The target is single-stranded DNA-binding protein from Lactobacillales.

Target sequence: MMNNTNLIGRPTKDPILKNVNGNTVTSFTLAVKRKNKDKDGNHQSDFIQIVIWGKTAENFCKWARKGTLVSIEGSIRTRYYDSDQKQRVYVTEVLADSFAILEKKKETPDPLNTPIYDPFNIPPIPPDDYTM

Starting minibinder sequence: SSEEEEKRLIRMVEEELKKAVKEKDEESFNGAYHIYTTYFEFMGMGKLLKKADKLFVKYFKELDKLLKAEEKKKKKKHHH

Co-folded model of the target and the binder:
Amino acid sequence: MMNNTNLIGRPTKDPILKNVNGNTVTSFTLAVKRKNKDKDGNHQSDFIQIVIWGKTAENFCKWARKGTLVSIEGSIRTRYYDSDQKQRVYVTEVLADSFAILEKKKETPDPLNTPIYDPFNIPPIPPDDYTM
Amino acid sequence: SSEEEEKRLIRMVEEELKKAVKEKDEESFNGAYHIYTTYFEFMGMGKLLKKADKLFVKYFKELDKLLKAEEKKKKKKHHH
């Protein structure tokens, strides 16, 4: 039986790599823009939960950030549970098999410091007068 | 021991759900749920999967209550 989906979109937050009992994993929401505009002239997005395991997750978290344009190839998974109110709640996600980065540039700011400014607007660098 | 490992895994689930509720971050809440339930299913840990579902229900009620309280404040303002 075929279960395959292909998505192009942008993560809504920086993906974070986690370790679950020795297995690397990341989960994030992918914003996928719809073709049609709403009545305010804005494109609506579909927000799709993505889960990536293992080496693929490690590689994804190295290269992708919030807003990075990516492709995701994987399968749709559903499950359900019954809530306290005896209503069945359905949960849907995409298990990614592979990804690709679709952007031309891969420059990101250093998260530990202020972003490195571009060379066109370089402020004066103070002297190194601190002792270690 | 296997029993200590199972307790640790469930504690990790609960702590991630609690953090997401505190931050009112439904996206992170769902992400944690998807990660742990997928792991438990792959590993054949049916008991932990059920426990994760119970924790999810418990903490989603807290999150939903917080979100509804904010909506009620907005609606109540126009009654005066």

Every structure and outcome here reflects a computational prediction of the interface, and none was measured in a lab.

With E5R, R8F, E16S and F56M in place, the first variant was predicted to underperform the starting design, which remained the incumbent. On the binder's first helix, E5 and R8 had hydrogen bonded to target N21, and E16 had formed a salt bridge with target K18. On the third helix, F56 had rested against target Y81. The variant could not be placed reliably, and no single substitution could be blamed.

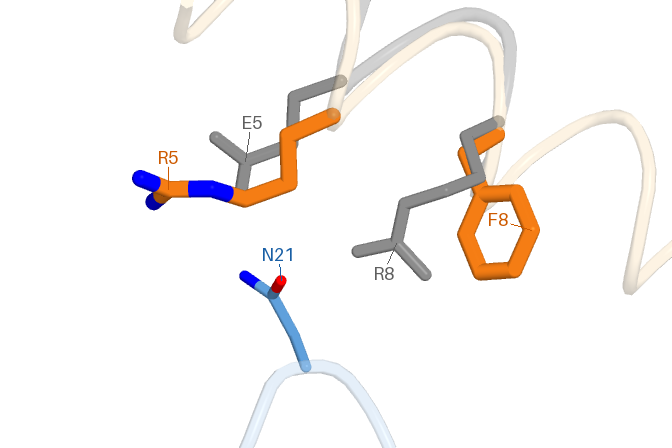
R8F and E5R near target N21, with the variant laid onto the earlier design's pose; old side chains are gray, new ones orange and target residues blue. Throughout, dashed lines are the polar contacts of just the one model drawn; the text follows the consensus of the predictions, so the two can differ.

H34Y, on the second helix, made no real difference to predicted binding and was not kept. The histidine had packed against target Q49, V91 and E93 and hydrogen bonded to E93. Tyrosine preserved the packing without the bond, suggesting that another ring could serve here. Elsewhere, binder R8 and L49 lost touch with target N21 and R79, respectively.

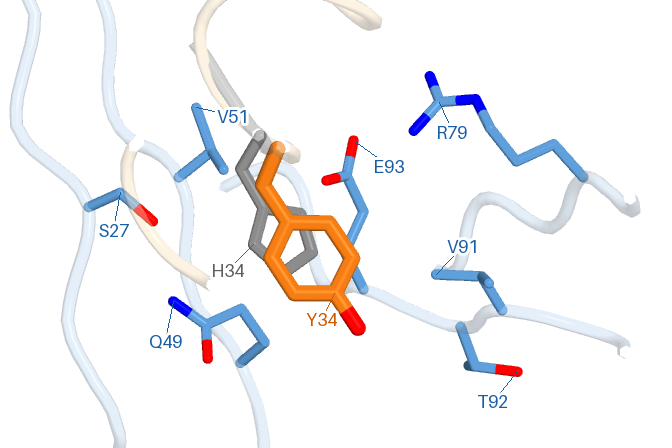
H34Y among target residues including Q49, V91 and E93, with the old binder laid onto the new pose.

The computed verdict on G31A was a gain, making this variant the incumbent. The second-helix glycine had only grazed target S27 and Q49, whereas alanine packed against S27. A methyl group probably filled a small gap, and alanine also favors a helix more than glycine does. The gain came even though binder E27 lost its contacts with target T29 and binder H34 stopped packing against target E93.

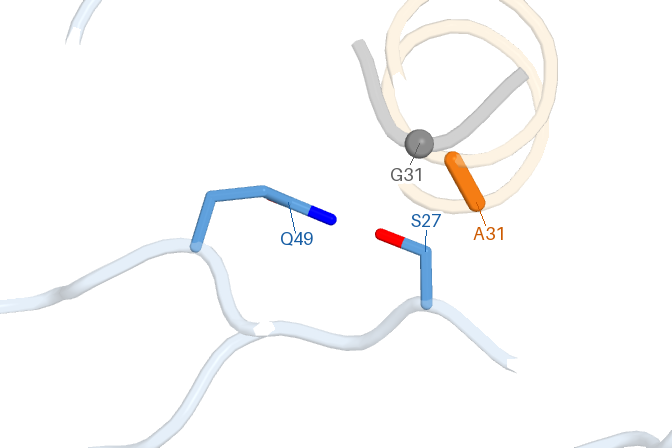
G31A beside target S27 and Q49.

The variant carrying L9V, E27R, A31P and V57I fell far short of the incumbent in predicted binding and was dropped. Binder L9, A31 and V57 had packed against target N21, S27 and Y81, respectively, while binder E27 had hydrogen bonded to target T12 and lain against K13. No dependable pose emerged. A proline within a helix and a positive charge beside a target lysine were both plausible liabilities, though neither was isolated here.

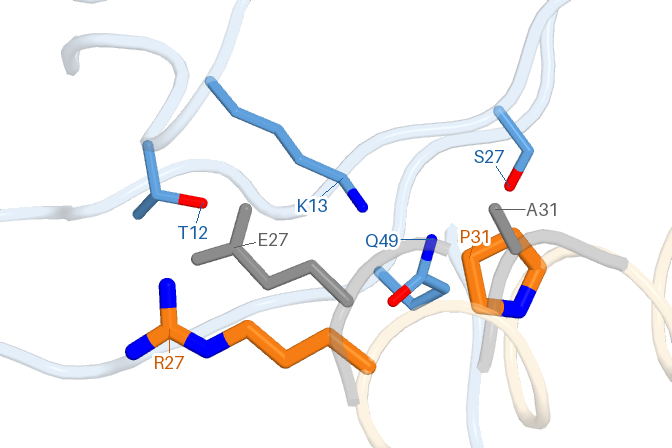
E27R and A31P with target T12, K13, S27 and Q49.

With F42I in place, the binder was expected to match the incumbent, so F42 stayed. This second-helix phenylalanine had no consistent contact with the target, and isoleucine only brushed target R77. Exchanging one largely unengaged hydrophobic side chain for another apparently mattered little.

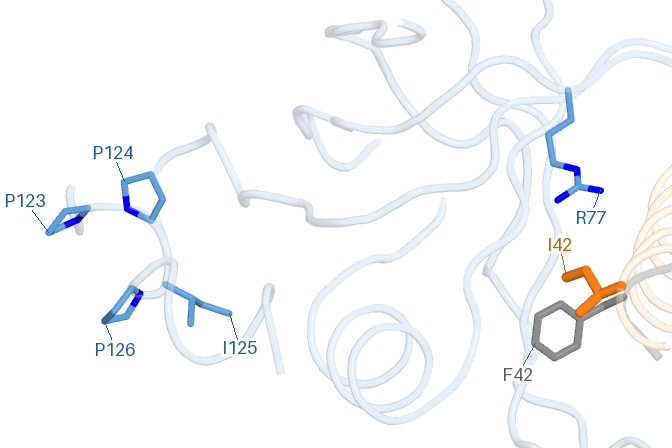
F42I with target R77 and the stretch from P123 to P126.

Together, E5D, N30E, E41L and F56Y weakened predicted binding, and none was retained. Binder E5 had hydrogen bonded to target N21, N30 had skimmed target Q49, E41 had formed a salt bridge with target R77, and F56 had packed against target Y81. Leucine could not replace that salt bridge, but with an uncertain pose and several simultaneous changes, the cause remained open.

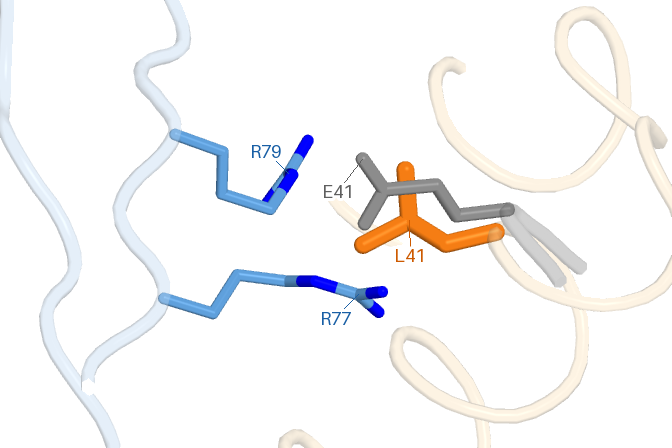
E41L near target R77 and R79.

For E41W, the prediction was a large loss, and the incumbent stood. The substitution removed the second-helix carboxylate that paired with target R77 and put a bulky, neutral ring in its place. The binder no longer had a convincing pose. This part of the target, with R79 also nearby, probably preferred an acid, although the size of tryptophan may have contributed too.

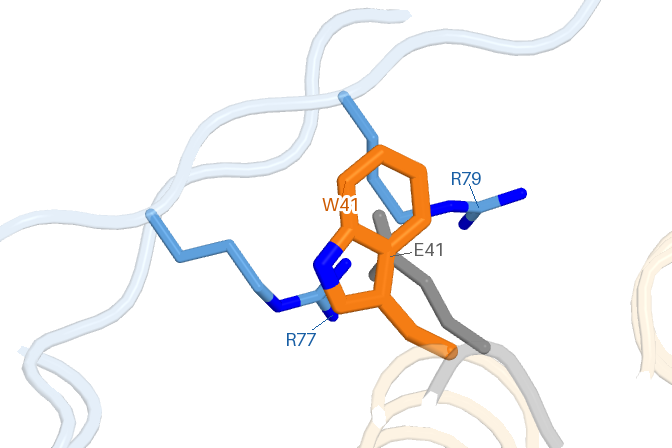
E41W near target R77 and R79.

The binder carrying Y36G was predicted to bind less well than the incumbent and was set aside. Y36, on the second helix, had covered V20 on a target strand, and the glycine variant could not be positioned with confidence. Removing the ring presumably sacrificed hydrophobic packing, and glycine may also have loosened the helix.

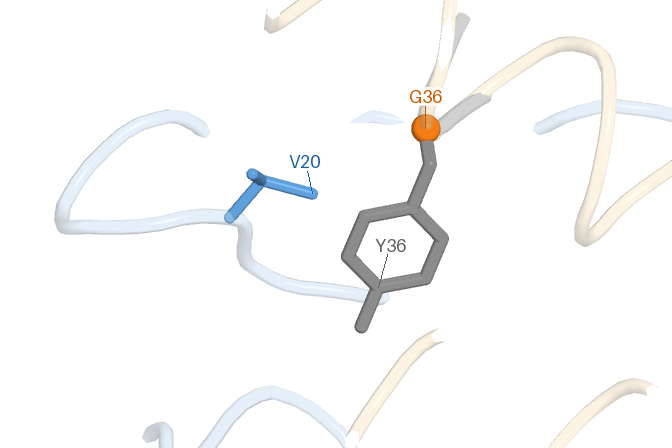
Y36G beside target V20.

With T38S in place, the binder far outperformed the incumbent in the prediction and replaced it. The second-helix threonine had packed against target W53 and hydrogen bonded to target E93. Serine still packed against W53 but now hydrogen bonded to it instead. Shedding the methyl group may have let the hydroxyl settle into a better position beside the tryptophan. Binder L9 lost its packing against target N21, evidently an affordable cost.

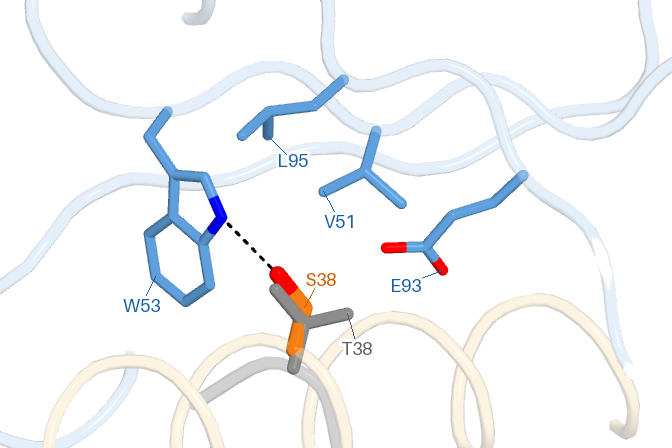
T38S among target V51, W53, E93 and L95.

H34F made predicted binding much worse, so the histidine stayed. In the incumbent, H34 packed against target Q49 and hydrogen bonded to E93. Phenylalanine packed against Q49, V91 and E93 but could not make that bond. Binder S28 also lost a hydrogen bond to target K13, while binder L9 regained target N21. The missing polar contacts may have mattered, but tyrosine had given up the E93 bond harmlessly in an earlier background, so the contacts did not fully explain the drop.

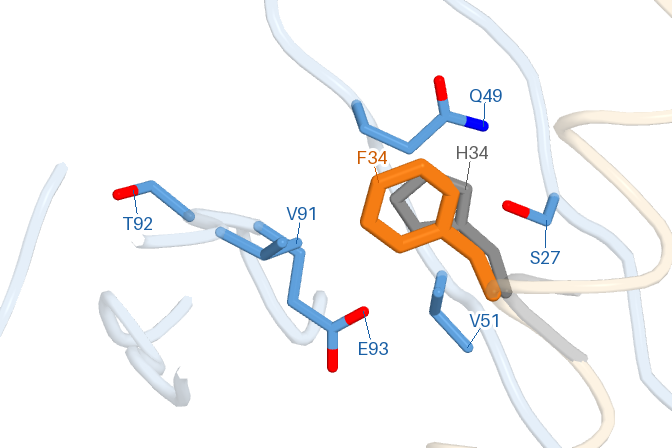
H34F among target residues including Q49, V91 and E93, with the old binder laid onto the new pose.

D53I came out as a large computed loss and was discarded. On the third helix, D53 had formed a salt bridge with target R79 and packed against Y81. The isoleucine variant had no trustworthy pose. A branched hydrocarbon offers nothing to an arginine's charge, so the lost pairing was a likely cause.

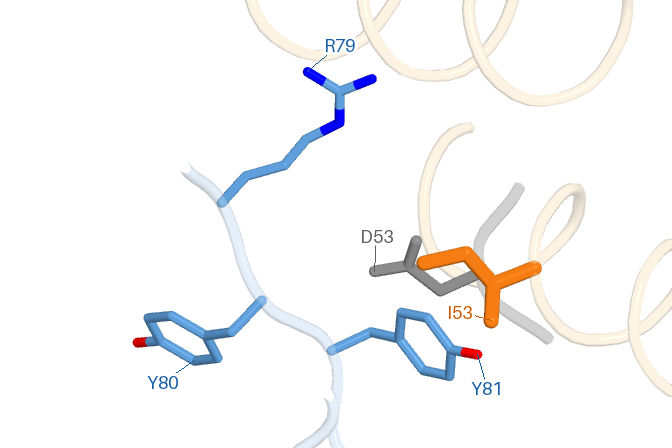
D53I near target R79, Y80 and Y81.

The variant with E27K trailed the incumbent badly in predicted binding and was not carried forward. Binder E27 had hydrogen bonded to target T12 and packed against K13, both in a loop. With lysine there, the placement of the binder became uncertain. Reversing the charge probably cost the hydrogen bond and introduced repulsion from K13, consistent with the poor showing of the earlier variant containing E27R.

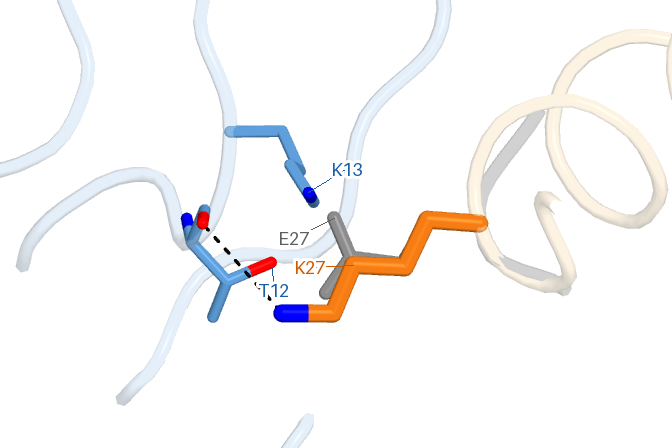
E27K beside target T12 and K13.

With A31E in place, the binder was predicted to underperform the incumbent, and alanine was retained. Glutamate kept the packing against target S27, reached target F28 and added a salt bridge with target K13, while binder L9 again touched target N21. The longer contact list did not account for the loss. One possibility was that squeezing a charged group into a spot suited to a methyl cost more than the salt bridge returned.

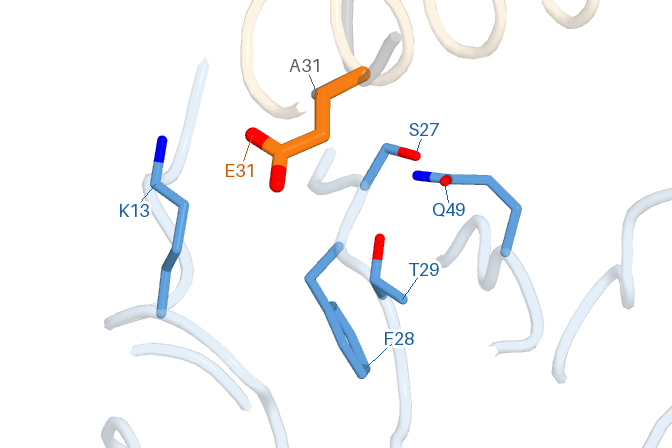
A31E with target K13, S27, F28, T29 and Q49.

F56R improved predicted binding, and this variant became the incumbent. The third-helix phenylalanine had packed against target Y81, whereas arginine hydrogen bonded to it. Tyrosine offers a polar group as well as a ring, and a long, flexible hydrogen bond donor apparently made better use of it from this position.

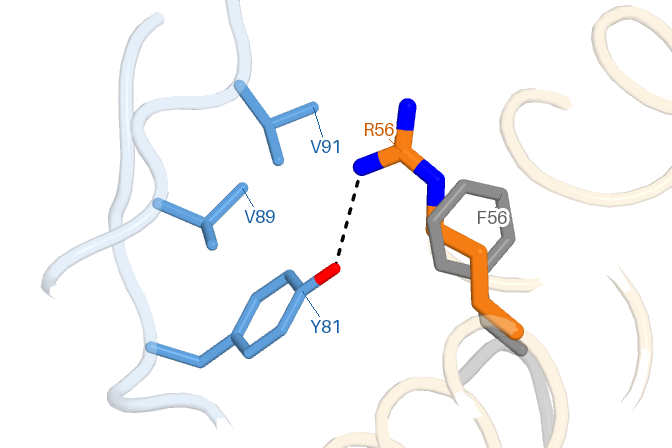
F56R near target Y81, V89 and V91.

The computed verdict on V13L, S28D, H34F and M42 in place of F42 (F42M) was a gain, and all were carried into the new incumbent. Binder position 13, on the first helix, made no lasting target contact before or after. D28 turned a hydrogen bond with target K13 into a salt bridge. F34 packed against target Q49, V91 and E93 without histidine's hydrogen bond, and M42 reached target W53, which F42 had not. Binder L9 regained target N21, binder Y33 lost its packing against target V91, and binder E41 came close to the like-charged target E93.

H34F alone had been strongly unfavorable, so its effect either depended on context or was outweighed here. The new K13 and W53 contacts were plausible contributors, but no substitution could be credited individually.

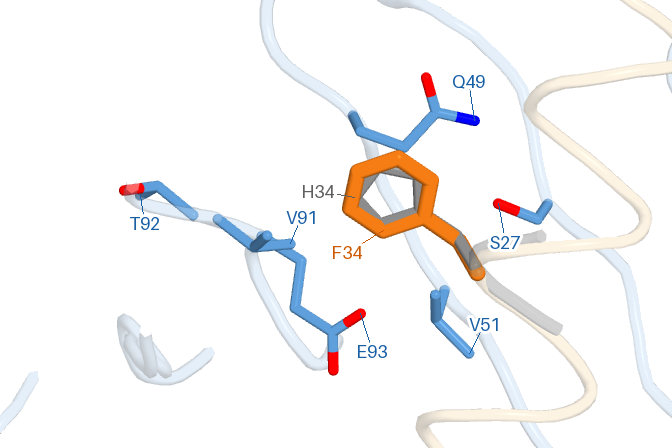
H34F with target S27, Q49, V51, V91, T92 and E93.

The binder carrying Y39K was predicted to bind far less well than the incumbent and was rejected. The second-helix tyrosine had packed against target V20, N21 and W53 and hydrogen bonded to N21. Lysine kept some packing against W53 and found a hydrogen bond to target N23, but lost V20 and N21. A slender, charged chain was probably a poor replacement for a broad ring spanning those residues.

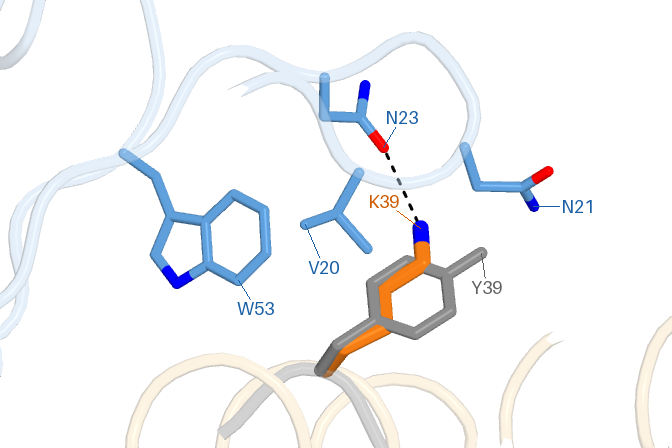
Y39K among target V20, N21, N23 and W53.

With F34E in place, predicted binding fell far below the incumbent's, so F34 stayed. Glutamate still packed against target Q49 and E93, but it lost V91 and put a negative charge beside that of E93. Repulsion and reduced hydrophobic cover were the likely problems. Binder E27 also stopped packing against target T12, and new packing of binder Y33 against target V91 and binder R56 against target Y81 did not compensate.

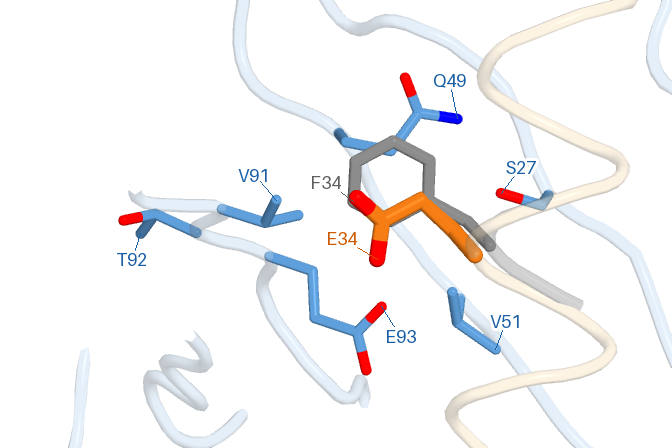
F34E with target S27, Q49, V51, V91, T92 and E93.

N30H, Y33W, I35H and M42V, all on the second helix, together made modelled binding much worse and were not adopted. Binder N30 had only lightly contacted target Q49, Y33 had hydrogen bonded to target R79, I35 had nestled against target K18, V25, T26 and S27, and M42 had packed against target W53. The variant's pose was unresolved. Losing the tyrosine hydroxyl or making the well-packed position 35 polar could have hurt, but the effects could not be separated.

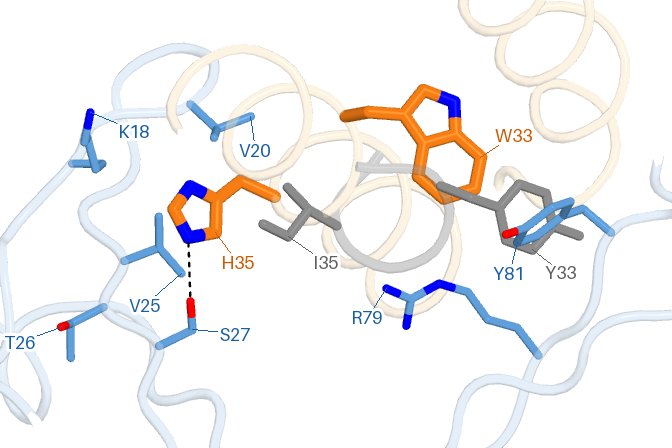
I35H and Y33W with target residues including K18, V25, S27, R79 and Y81.

The best design overall carried V13L, S28D, G31A, H34F, T38S, F42M and F56R, and was predicted to bind far better than the start, with a confidently modelled interface.

Final sequence: SSEEEEKRLIRMLEEELKKAVKEKDEEDFNAAYFIYTSYFEMMGMGKLLKKADKLRVKYFKELDKLLKAEEKKKKKKHHH

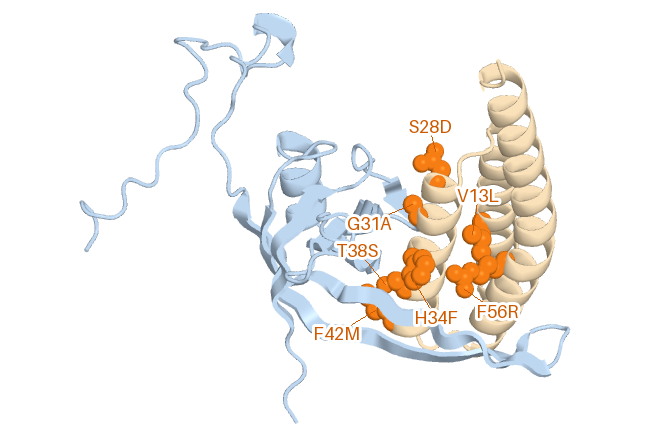
The whole final complex, with the target pale blue, the binder pale orange and side chains that differ from the start as orange spheres.

For this target, the predictions favor a binder whose second helix lies across the target's strands, with small side chains at the close approaches: alanine at binder position 31 against target S27, and serine at 38 against target W53. Around these they favor larger packing residues, especially Y36 over target V20 and Y39 across target V20, N21 and W53. Binder I35 and M42 add packing, though neither was tested alone. Position 34 appears to suit a ring over target Q49, V91 and E93, with the choice of ring depending on the rest of the binder.

The predictions also favor acids facing the target's basic residues: binder E27 by target T12 and K13, E41 by R77, and D53 by R79. Binder D28 fits that pattern, with support only from a combined variant. At position 56, arginine donating a hydrogen bond to target Y81 is preferred to phenylalanine. The changes to avoid are a positive charge at binder position 27, hydrophobic replacements for the acids at 41 and 53, loss of the rings at 36 and 39, and glutamate at 34 or 31, even where it offers an extra salt bridge.